Side-chain preferences of an antibody Fv directed at a PGDYG protein

The target was a PGDYG protein from Pseudomonadota, or possibly one domain of it: MPMLADIDLRSDPAAAFYLKHEVVDVVFATEPGELISREGPNRYQPGDALITSRGGDRWCVSRDRFDPKYEAVPPLAHGQDGAYRNKPIPVLAREMHEAFSIARSAGGDVLHGKPGDWLMQYAPGDYGITERARFEQVYRPLQD

The starting binder was an antibody Fv with heavy (HC) and light (LC) chains: VH: QITLKESGPTLVKPTQTLTLTCTVSGFLPNLYKDHWIRQPPGKALEWLGVIDFKGDTTYNAAFMSRLTITKDNSKNQVVLTMNNMDPVDTATYYCARQEGKGSNLDYWGQGTLVTVSS VL: DIQMTQSPSSLSASVGDRVTITCKASQDVYFFLAWYQQKPGKAPKLLIYDATTRETGVPDRFSGSGYGTDFTFTISSLQPEDIATYFCQQGPIKRFTFGQGTKLEIK

This is the structural model for those sequences.
Amino acid sequence: MPMLADIDLRSDPAAAFYLKHEVVDVVFATEPGELISREGPNRYQPGDALITSRGGDRWCVSRDRFDPKYEAVPPLAHGQDGAYRNKPIPVLAREMHEAFSIARSAGGDVLHGKPGDWLMQYAPGDYGITERARFEQVYRPLQD
Amino acid sequence: QITLKESGPTLVKPTQTLTLTCTVSGFLPNLYKDHWIRQPPGKALEWLGVIDFKGDTTYNAAFMSRLTITKDNSKNQVVLTMNNMDPVDTATYYCARQEGKGSNLDYWGQGTLVTVSS
Amino acid sequence: DIQMTQSPSSLSASVGDRVTITCKASQDVYFFLAWYQQKPGKAPKLLIYDATTRETGVPDRFSGSGYGTDFTFTISSLQPEDIATYFCQQGPIKRFTFGQGTKLEIK
């Protein structure tokens, strides 16, 4: 299984820009605590965003990581509990048709993809993998 | 040693058709898009249009009724055709390449001044 | 089409000064914003693309920032060879458009 190196989706004809379209419910924590995510327990501090997806998945994000990535769905004001969506930040992505591996970043963990997974490039040297069903659920192509 | 070079007439009479050729070298045409941009003397740059590696085009709406861009990959040429020239079309015409899918026009030709007058 | 408005139209500064030029898009262009330098009689030269990425070989005194509709180009310490007109450009989301330019002169 080949380890991908020197990947830049900017020049890959199979890649395009996509926007994440997902509306989540957010409660901002007032006390420290813990919630159970699909990956296990996650601890949070006052001010953290406690996020619930429409599918019932839960996680938490510190306020300083939340604010640049999410915006309130009108008429909600930012900082209030309620519906939020990802800010429309384009990401390069392509569907992969064979198994592959890639380092997440220089010196980072190696990620392993299956046929049908989507290879994501968030920035030069910053990669991720999104499973096909999830990608199709939340990503939409950016118009040329 | 990536190069783009515009060639064609430097003087055109009103109502005539302008044809300019951009000859490209040093890059694979199947990975890049090619643009035409013009600049009237002392004025801002005006984008005219783009052609991708498949030959699909997008044009500036103000010019699309009289503008055609074509591409011959076997000759490494991108051709601009602009009908019904008028003295206001006097400008330096540039070709430029777009690297990848981003905002960058990274290599430009030197430009050719086209004067439209009687 | 997306209109790009640069400020200021012209500017005079001394060697060593920090110079800032702004560009405002009429619609969201995300990070798809480039900055060019054009010296008299020459083709434009790409300096910054995708809002913040410096083109290879461009000195680090040149930088870009911004996202969405408001963008800033900065020269951290002006040099004599930086006399030029500077343009912003949006694309490829919609048809490409350029700002009207900012003429930079040395006092």
């Amino acid at each position: 299984m080949p380890m991908l190196a020197d990947i830049d989706l900017r020049s890959d004809p199979a890649a395009a820009f996509y926007l994440k379209h997902e509306v989540v419910d957010v409660v901002f924590a007032t006390e420290p605590g813990e919630l159970i995510s699909r990956e296990g327990p996650n601890r949070y501090q006052p001010g953290d965003a406690l996020i619930t997806s429409r599918g019932g998945d839960r996680w938490c994000v510190s306020r300083d990581r939340f604010d640049p990535k999410y915006e309130a769905v009108p008429p909600l004001a930012h900082g209030q509990d309620g519906a939020y969506r990802n800010k429309p930040i384009p990401v390069l992505a392509r569907e992969m048709h064979e198994a592959f591996s890639i380092a997440r970043s220089a010196g980072g963990d190696v990620l392993h993809g299956k046929p049908g997974d989507w290879l994501m490039q968030y920035a030069p040297g910053d990669y991720g993998i999104t499973e096909r069903a999830r990608f199709e659920q939340v990503y939409r192509p950016l118009q040329d | 040693q990536i190069t783009l070079k515009e060639s064609g007439p430097t003087l055109v009479k009103p109502t005539q058709t302008l044809t300019l050729t951009c000859t490209v070298s040093g890059f694979l045409p199947n990975l890049y898009k090619d643009h035409w941009i013009r600049q009237p003397p002392g004025k801002a740059l005006e984008w005219l249009g783009v052609i991708d590696f498949k030959g699909d085009t997008t044009y500036n709406a103000a010019f699309m009724s009289r503008l055609t861009i074509t591409k011959d990959n076997s000759k490494n040429q991108v051709v601009l055709t602009m009908n019904n020239m008028d003295p206001v079309d006097t400008a330096t015409y540039y070709c430029a390449r777009q690297e990848g899918k981003g905002s960058n026009l990274d290599y430009w030709g030197q430009g050719t001044l086209v004067t439209v007058s009687s | 089409d997306i209109q790009m408005t640069q400020s200021p139209s012209s500017l005079s500064a001394s060697v060593g000064d920090r110079v800032t030029i702004t560009c405002k898009a009429s619609q969201d262009v995300y990070f798809f914003l480039a900055w060019y330098q054009q010296k008299p009689g020459k083709a434009p030269k790409l300096l910054i693309y995708d809002a913040t990425t410096r083109e290879t070989g461009v000195p680090d005194r040149f930088s870009g920032s911004g996202y969405g509709t408001d963008f800033t180009f900065t020269i951290s310490s002006l040099q004599p060879e930086d006399i030029a007109t500077y343009f912003c450009q949006q694309g490829p989301i919609k048809r490409f458009t350029f700002g009207q330019g900012t003429k930079l002169e040395i006092k």

The site comprised a hydrophobic patch, formed by target Phe17, Leu19 and Leu92 on strands and Pro88, Ile89, Pro90 and Leu142 on loops, together with a polar loop around Arg10 and the terminal Gln143 and Asp144. In the starting complex, LC Tyr30, Phe31 and Phe32 of CDR-L1 lay over the patch, while HC Glu99, HC Lys101 and LC Tyr49 met target Arg10.

All structures and outcomes were computed rather than measured, each effect resting on how a structure prediction model rated the interface. Every design was compared with the template, meaning the best design up to that point. Numbering ran sequentially along each chain and followed no antibody scheme.

(1) HC S103I probably left the binder holding the target about as tightly as before. Neither serine nor isoleucine at this CDR-H3 position made lasting contact with the target, so the added hydrophobic surface apparently had no partner. HC Lys101 gained a contact with target Leu92, but the template was kept.

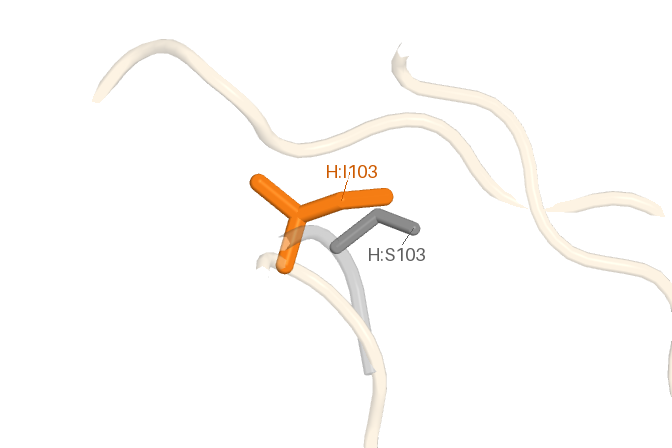
HC S103I is shown with the old side chain in gray and the new in orange; target residues, blue in other close-ups, were too distant to draw. Throughout, dashed lines are the polar contacts of just the one model drawn; a bond that most other predictions lack is treated as absent in the text.

(2) When the binder took on LC F32H, its predicted engagement was severely impaired. Phenylalanine had rested against target Phe17, Pro90 and Leu142, whereas with histidine the binder could not be placed reliably. A smaller, more polar ring presumably suited these nonpolar neighbors poorly.

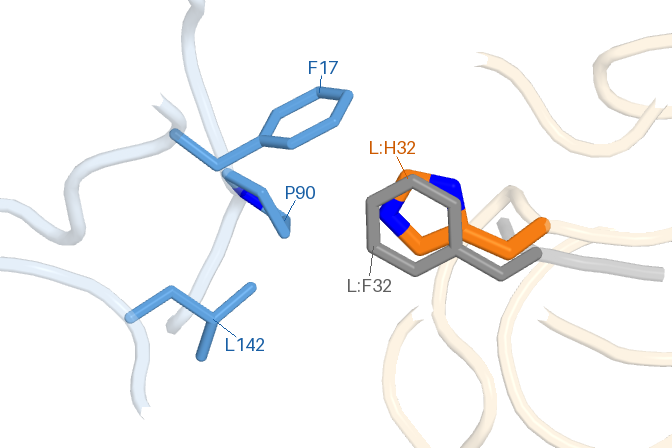
LC F32H is shown with target Phe17, Pro90 and Leu142.

(3) Per the model, binding after LC F32Y moved sharply downward from the template, and no dependable complex emerged. Tyrosine retained the ring that had met target Phe17, Pro90 and Leu142 and added only a hydroxyl, suggesting that the patch offered this group either no room or no hydrogen-bond partner.

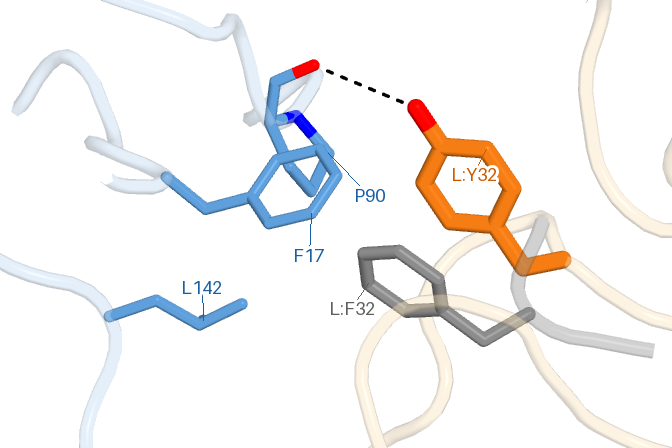
LC F32Y is shown beside target Phe17, Pro90 and Leu142.

(4) Incorporating LC Y30T was predicted to reduce affinity greatly. Tyrosine had spanned target Leu19, Pro88, Pro90 and Leu142, and with threonine the binding arrangement became uncertain. Aromatic rings stack well against prolines, and a short, polar side chain probably could not cover the same surface.

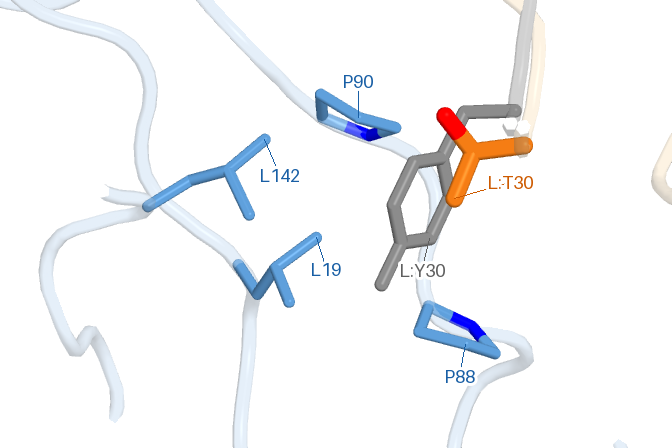
LC Y30T is shown with target Leu19, Pro88, Pro90 and Leu142.

(5) The model's output for HC G100Q was essentially unaltered binding. Glycine had only grazed target Arg10; glutamine formed a backbone-to-backbone hydrogen bond with it and leaned on target Ser11. HC Glu99 and Lys101 gained packing against target Arg10 and Pro13, respectively, but HC Lys101 and LC Phe31 lost touch with target Phe17. These changes may have cancelled, and the edit was not retained.

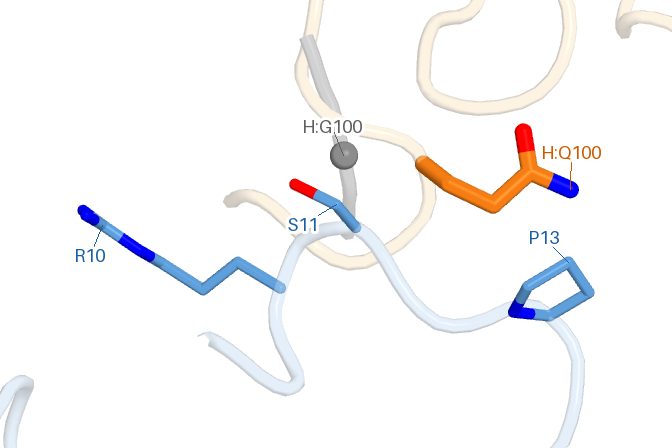
HC G100Q is shown with target Arg10, Ser11 and Pro13.

(6) HC N104Y probably left the strength of binding much as it was. Tyrosine hydrogen-bonded to target Arg10, which asparagine had scarcely reached, while LC Tyr49 lost its own bond to that arginine. HC Lys101 and LC Phe31 also parted from target Phe17. One hydrogen bond seemed simply to have replaced another, and the template stood.

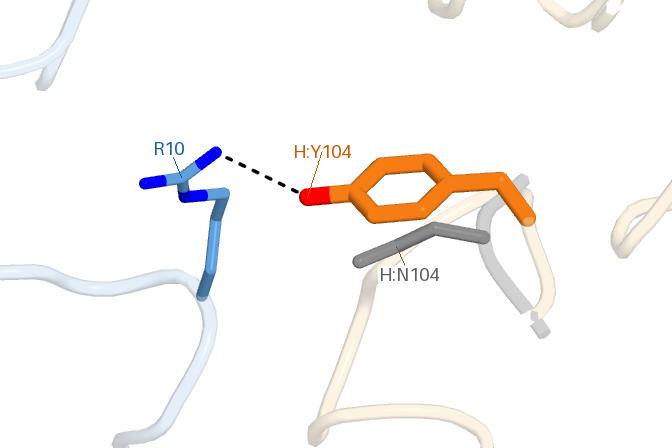
HC N104Y is shown beside target Arg10.

(7) With LC F31L in the binder, modelled engagement was badly impaired. Phenylalanine had lain against target Phe17 and Pro90, and the leucine variant gave no trustworthy placement. Hydrophobicity alone appeared insufficient, perhaps because a branched side chain could not reproduce the flat face of the ring.

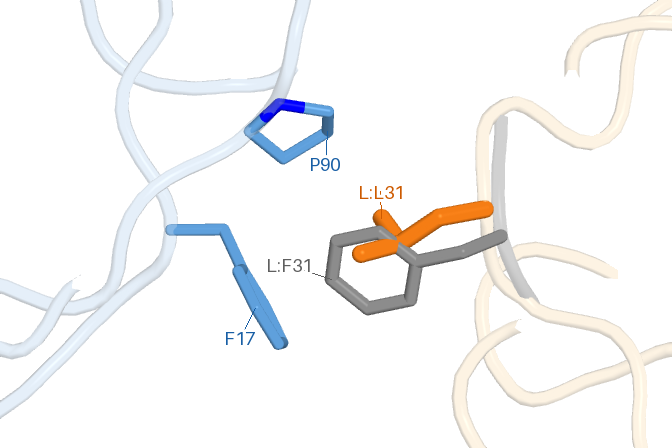
LC F31L is shown with target Phe17 and Pro90.

(8) According to the model, binding after LC Y30F moved neither up nor down appreciably. Phenylalanine kept the tyrosine's contacts with target Leu19, Pro88, Pro90 and Leu142, implying that the ring did the work and the hydroxyl was dispensable. Tyrosine remained in the template.

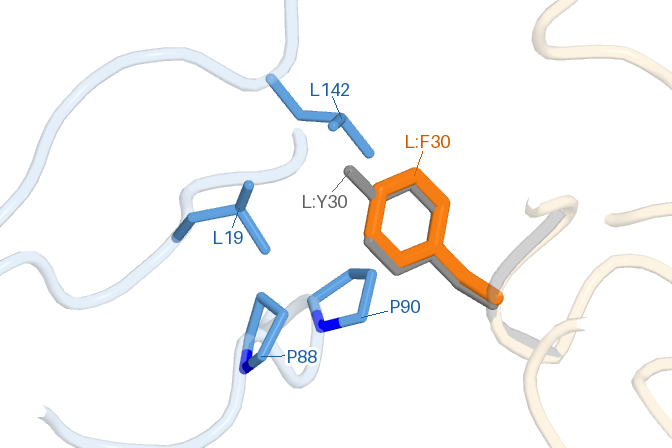
LC Y30F is shown beside target Leu19, Pro88, Pro90 and Leu142.

(9) Introducing LC Y30I was expected to reduce affinity. The complex was too uncertain to show what replaced the ring's contacts with target Leu19, Pro88, Pro90 and Leu142. The penalty was milder than for threonine, consistent with nonpolar bulk being of some use and an aromatic ring of more. The starting design was still the template.

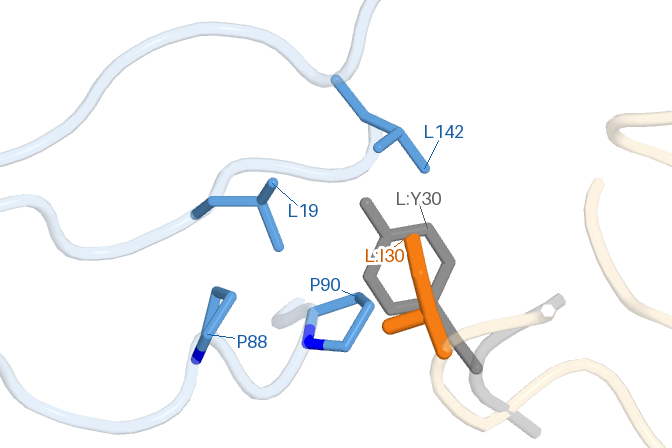
LC Y30I is shown with target Leu19, Pro88, Pro90 and Leu142.

(10) HC N30P probably left the binder holding the target more tightly, and this design became the template. Neither residue at this CDR-H1 position was in sustained contact with the target, although LC Tyr67 gained a contact with target Pro90. Proline may have stiffened the loop in a useful shape, but the contacts did not explain the gain.

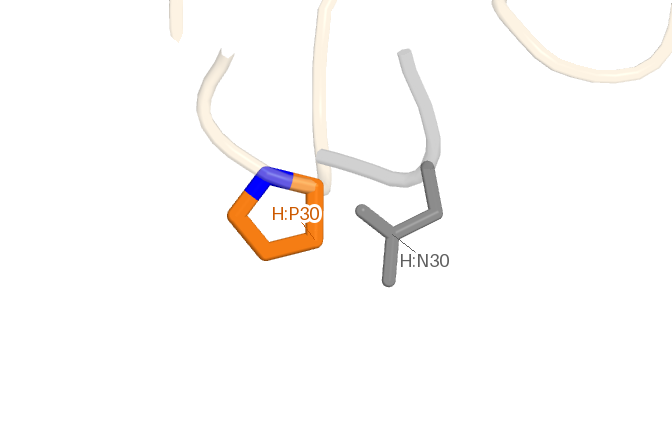
HC N30P is shown with no target residue near enough to draw.

(11) When the binder acquired LC F31M, its engagement was likely impaired. Methionine still reached target Phe17 and Pro90, as phenylalanine had, but neighboring LC Tyr30 lost contact with target Leu19. A flexible chain could apparently occupy the site without supporting the surrounding packing as well as a ring.

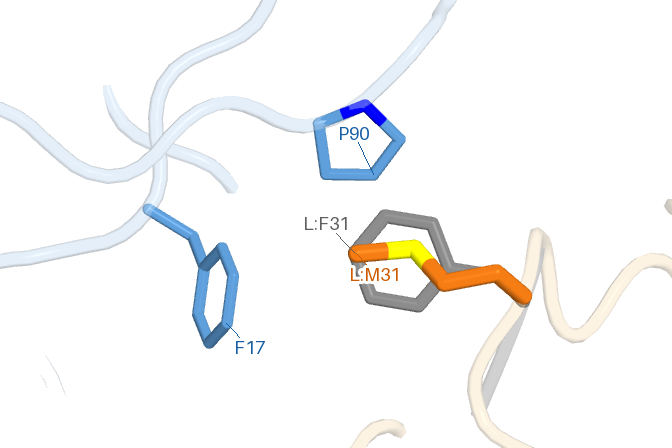
LC F31M is shown beside target Phe17 and Pro90.

(12) Per the model, binding after HC K101H moved upward, and the edit joined HC N30P in the template. Like lysine, histidine lay against target Arg10 and Ala15 and hydrogen-bonded to the target backbone at Arg10, Asp12 and Ala15. It exchanged a contact with target Phe17 for one with Leu92, while LC Tyr67 lost its packing against target Ile89 and Pro90. The compact ring may have satisfied the same backbone groups with less flexibility to surrender.

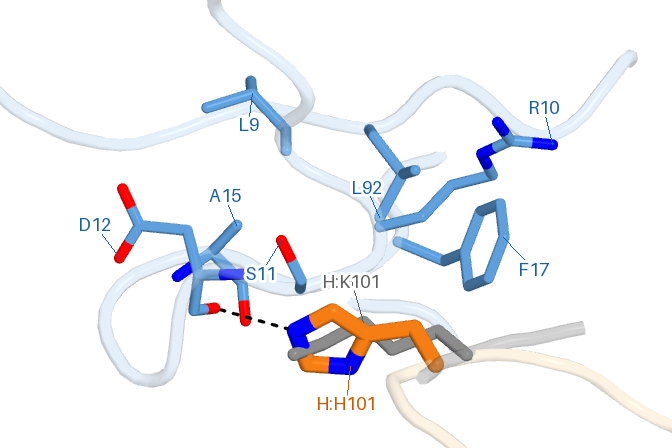
HC K101H is shown among target residues including Arg10, Asp12, Ala15, Phe17 and Leu92.

(13) Incorporating HC G100A lowered the computed affinity. Glycine had brushed target Arg10, and alanine made only glancing contact with Arg10 and Ser11. HC Leu31 and Phe53 gained contacts with target Pro13, but HC Glu99 came close to the likewise negative target Asp8. Since glutamine had been tolerated here in an earlier template, this repulsion seemed a likelier cause than lack of space.

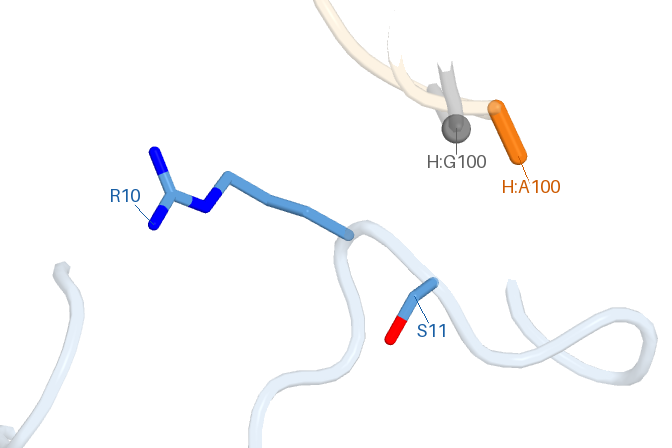
HC G100A is shown with target Arg10 and Ser11.

(14) For HC G102Y, the model returned improved binding, and the edit was carried forward. Glycine had made no persistent contact, whereas tyrosine lay against target Arg10. That arginine also gained a salt bridge with LC Asp50 and a further hydrogen bond from the backbone of HC His101, and HC Leu31 met target Pro13. Aromatic rings pair favorably with arginine, and this one plausibly held it in place for its polar partners.

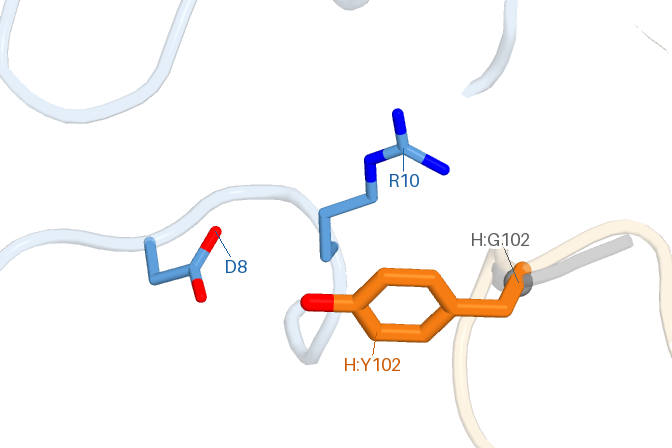
HC G102Y is shown with target Asp8 and Arg10.

(15) LC I93T probably left binding about as tight, and the template was unchanged. Isoleucine in CDR-L3 had touched target Leu142, Gln143 and Asp144, with a backbone hydrogen bond to the last; threonine kept only the packing against Asp144. LC Lys94 gained contact with target Asp144, LC Arg95 lost its hold there, and LC Pro92 left target Leu142. Tolerance of these losses suggested that contacts between CDR-L3 and the target's tail contributed little.

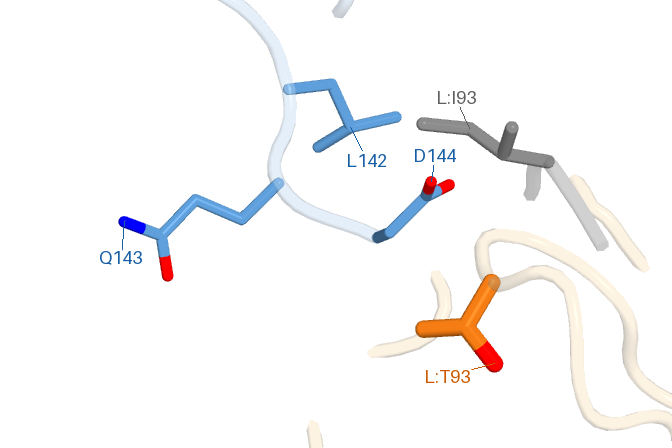
LC I93T is shown with target Leu142, Gln143 and Asp144.

(16) Once the binder carried LC F32I, its predicted engagement was impaired. Where phenylalanine had bridged target Phe17, Pro90 and Leu142, isoleucine merely skimmed Leu142. HC His101 also lost a hydrogen bond to target Arg10, and LC Ile93 and Arg95 lost packing against the target's tail. Isoleucine was suitably nonpolar but apparently too short to fill the site.

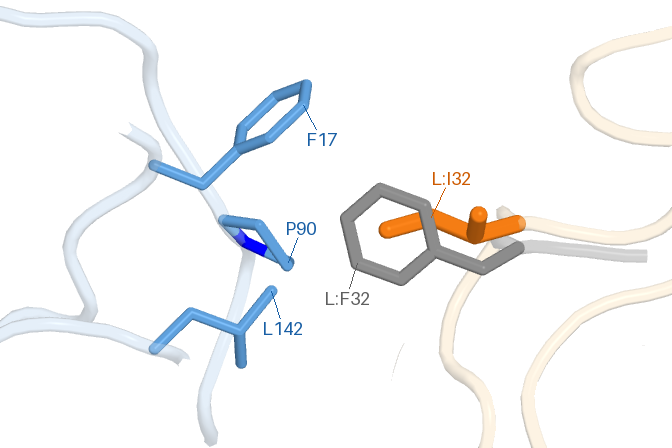
LC F32I is shown with target Phe17, Pro90 and Leu142.

(17) The model's output for HC L31S was weakened binding. Leucine had rested on target Ser11 and Pro13, which serine hardly reached. A hydrogen bond from HC His101 to target Arg10 disappeared, as did contacts of LC Pro92 and Ile93 with target Leu142 and Gln143, respectively. Leucine's nonpolar bulk had probably helped to seat the Arg10 loop, and it was retained.

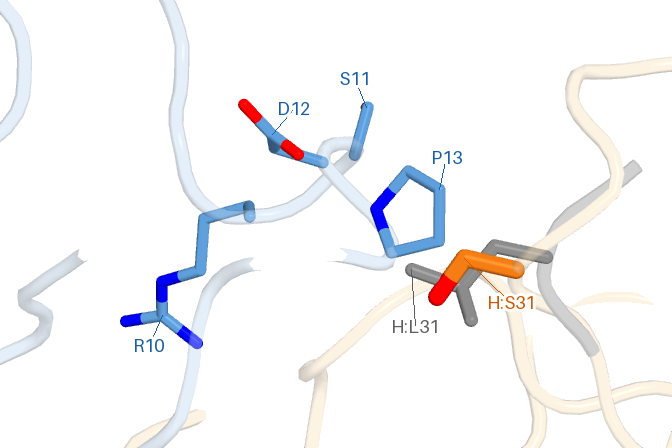
HC L31S is shown with target Arg10, Ser11, Asp12 and Pro13.

The best design overall was design 14, HC N30P+K101H+G102Y, which was predicted to bind far better than the starting Fv: VH: QITLKESGPTLVKPTQTLTLTCTVSGFLPPLYKDHWIRQPPGKALEWLGVIDFKGDTTYNAAFMSRLTITKDNSKNQVVLTMNNMDPVDTATYYCARQEGHYSNLDYWGQGTLVTVSS VL: DIQMTQSPSSLSASVGDRVTITCKASQDVYFFLAWYQQKPGKAPKLLIYDATTRETGVPDRFSGSGYGTDFTFTISSLQPEDIATYFCQQGPIKRFTFGQGTKLEIK

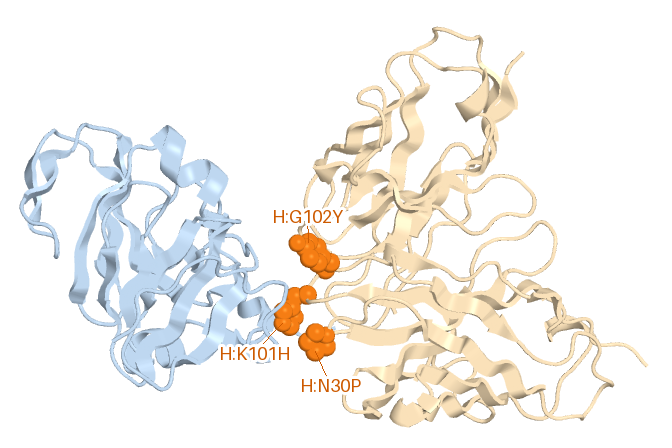
The whole final complex is shown with the target in pale blue, the binder in pale orange and the side chains that differ from the start as orange spheres.

Taken together, the predictions favored aromatic rings at LC positions 30 to 32, covering target Phe17, Leu19, Pro88, Pro90 and Leu142. LC position 30 accepted tyrosine or phenylalanine, whereas positions 31 and 32 did best with phenylalanine. Around the target's Arg10 loop, they favored HC His101 for hydrogen bonds to the backbone, HC Tyr102 against the arginine with LC Asp50 as its modelled counter-charge, and nonpolar HC Leu31 against Ser11 and Pro13. Proline was preferred at HC position 30 despite making no steady contact.

The predictions disfavored non-aromatic replacements for the CDR-L1 rings, added polarity at LC position 32, a small polar residue at HC position 31, and alanine at HC position 100, which brought like charges together. The edits tried at HC positions 103 and 104 and LC position 93 made little difference. The favored binder thus combined flat, nonpolar side chains on the hydrophobic patch with a close-fitting set of aromatic and polar partners for target Arg10.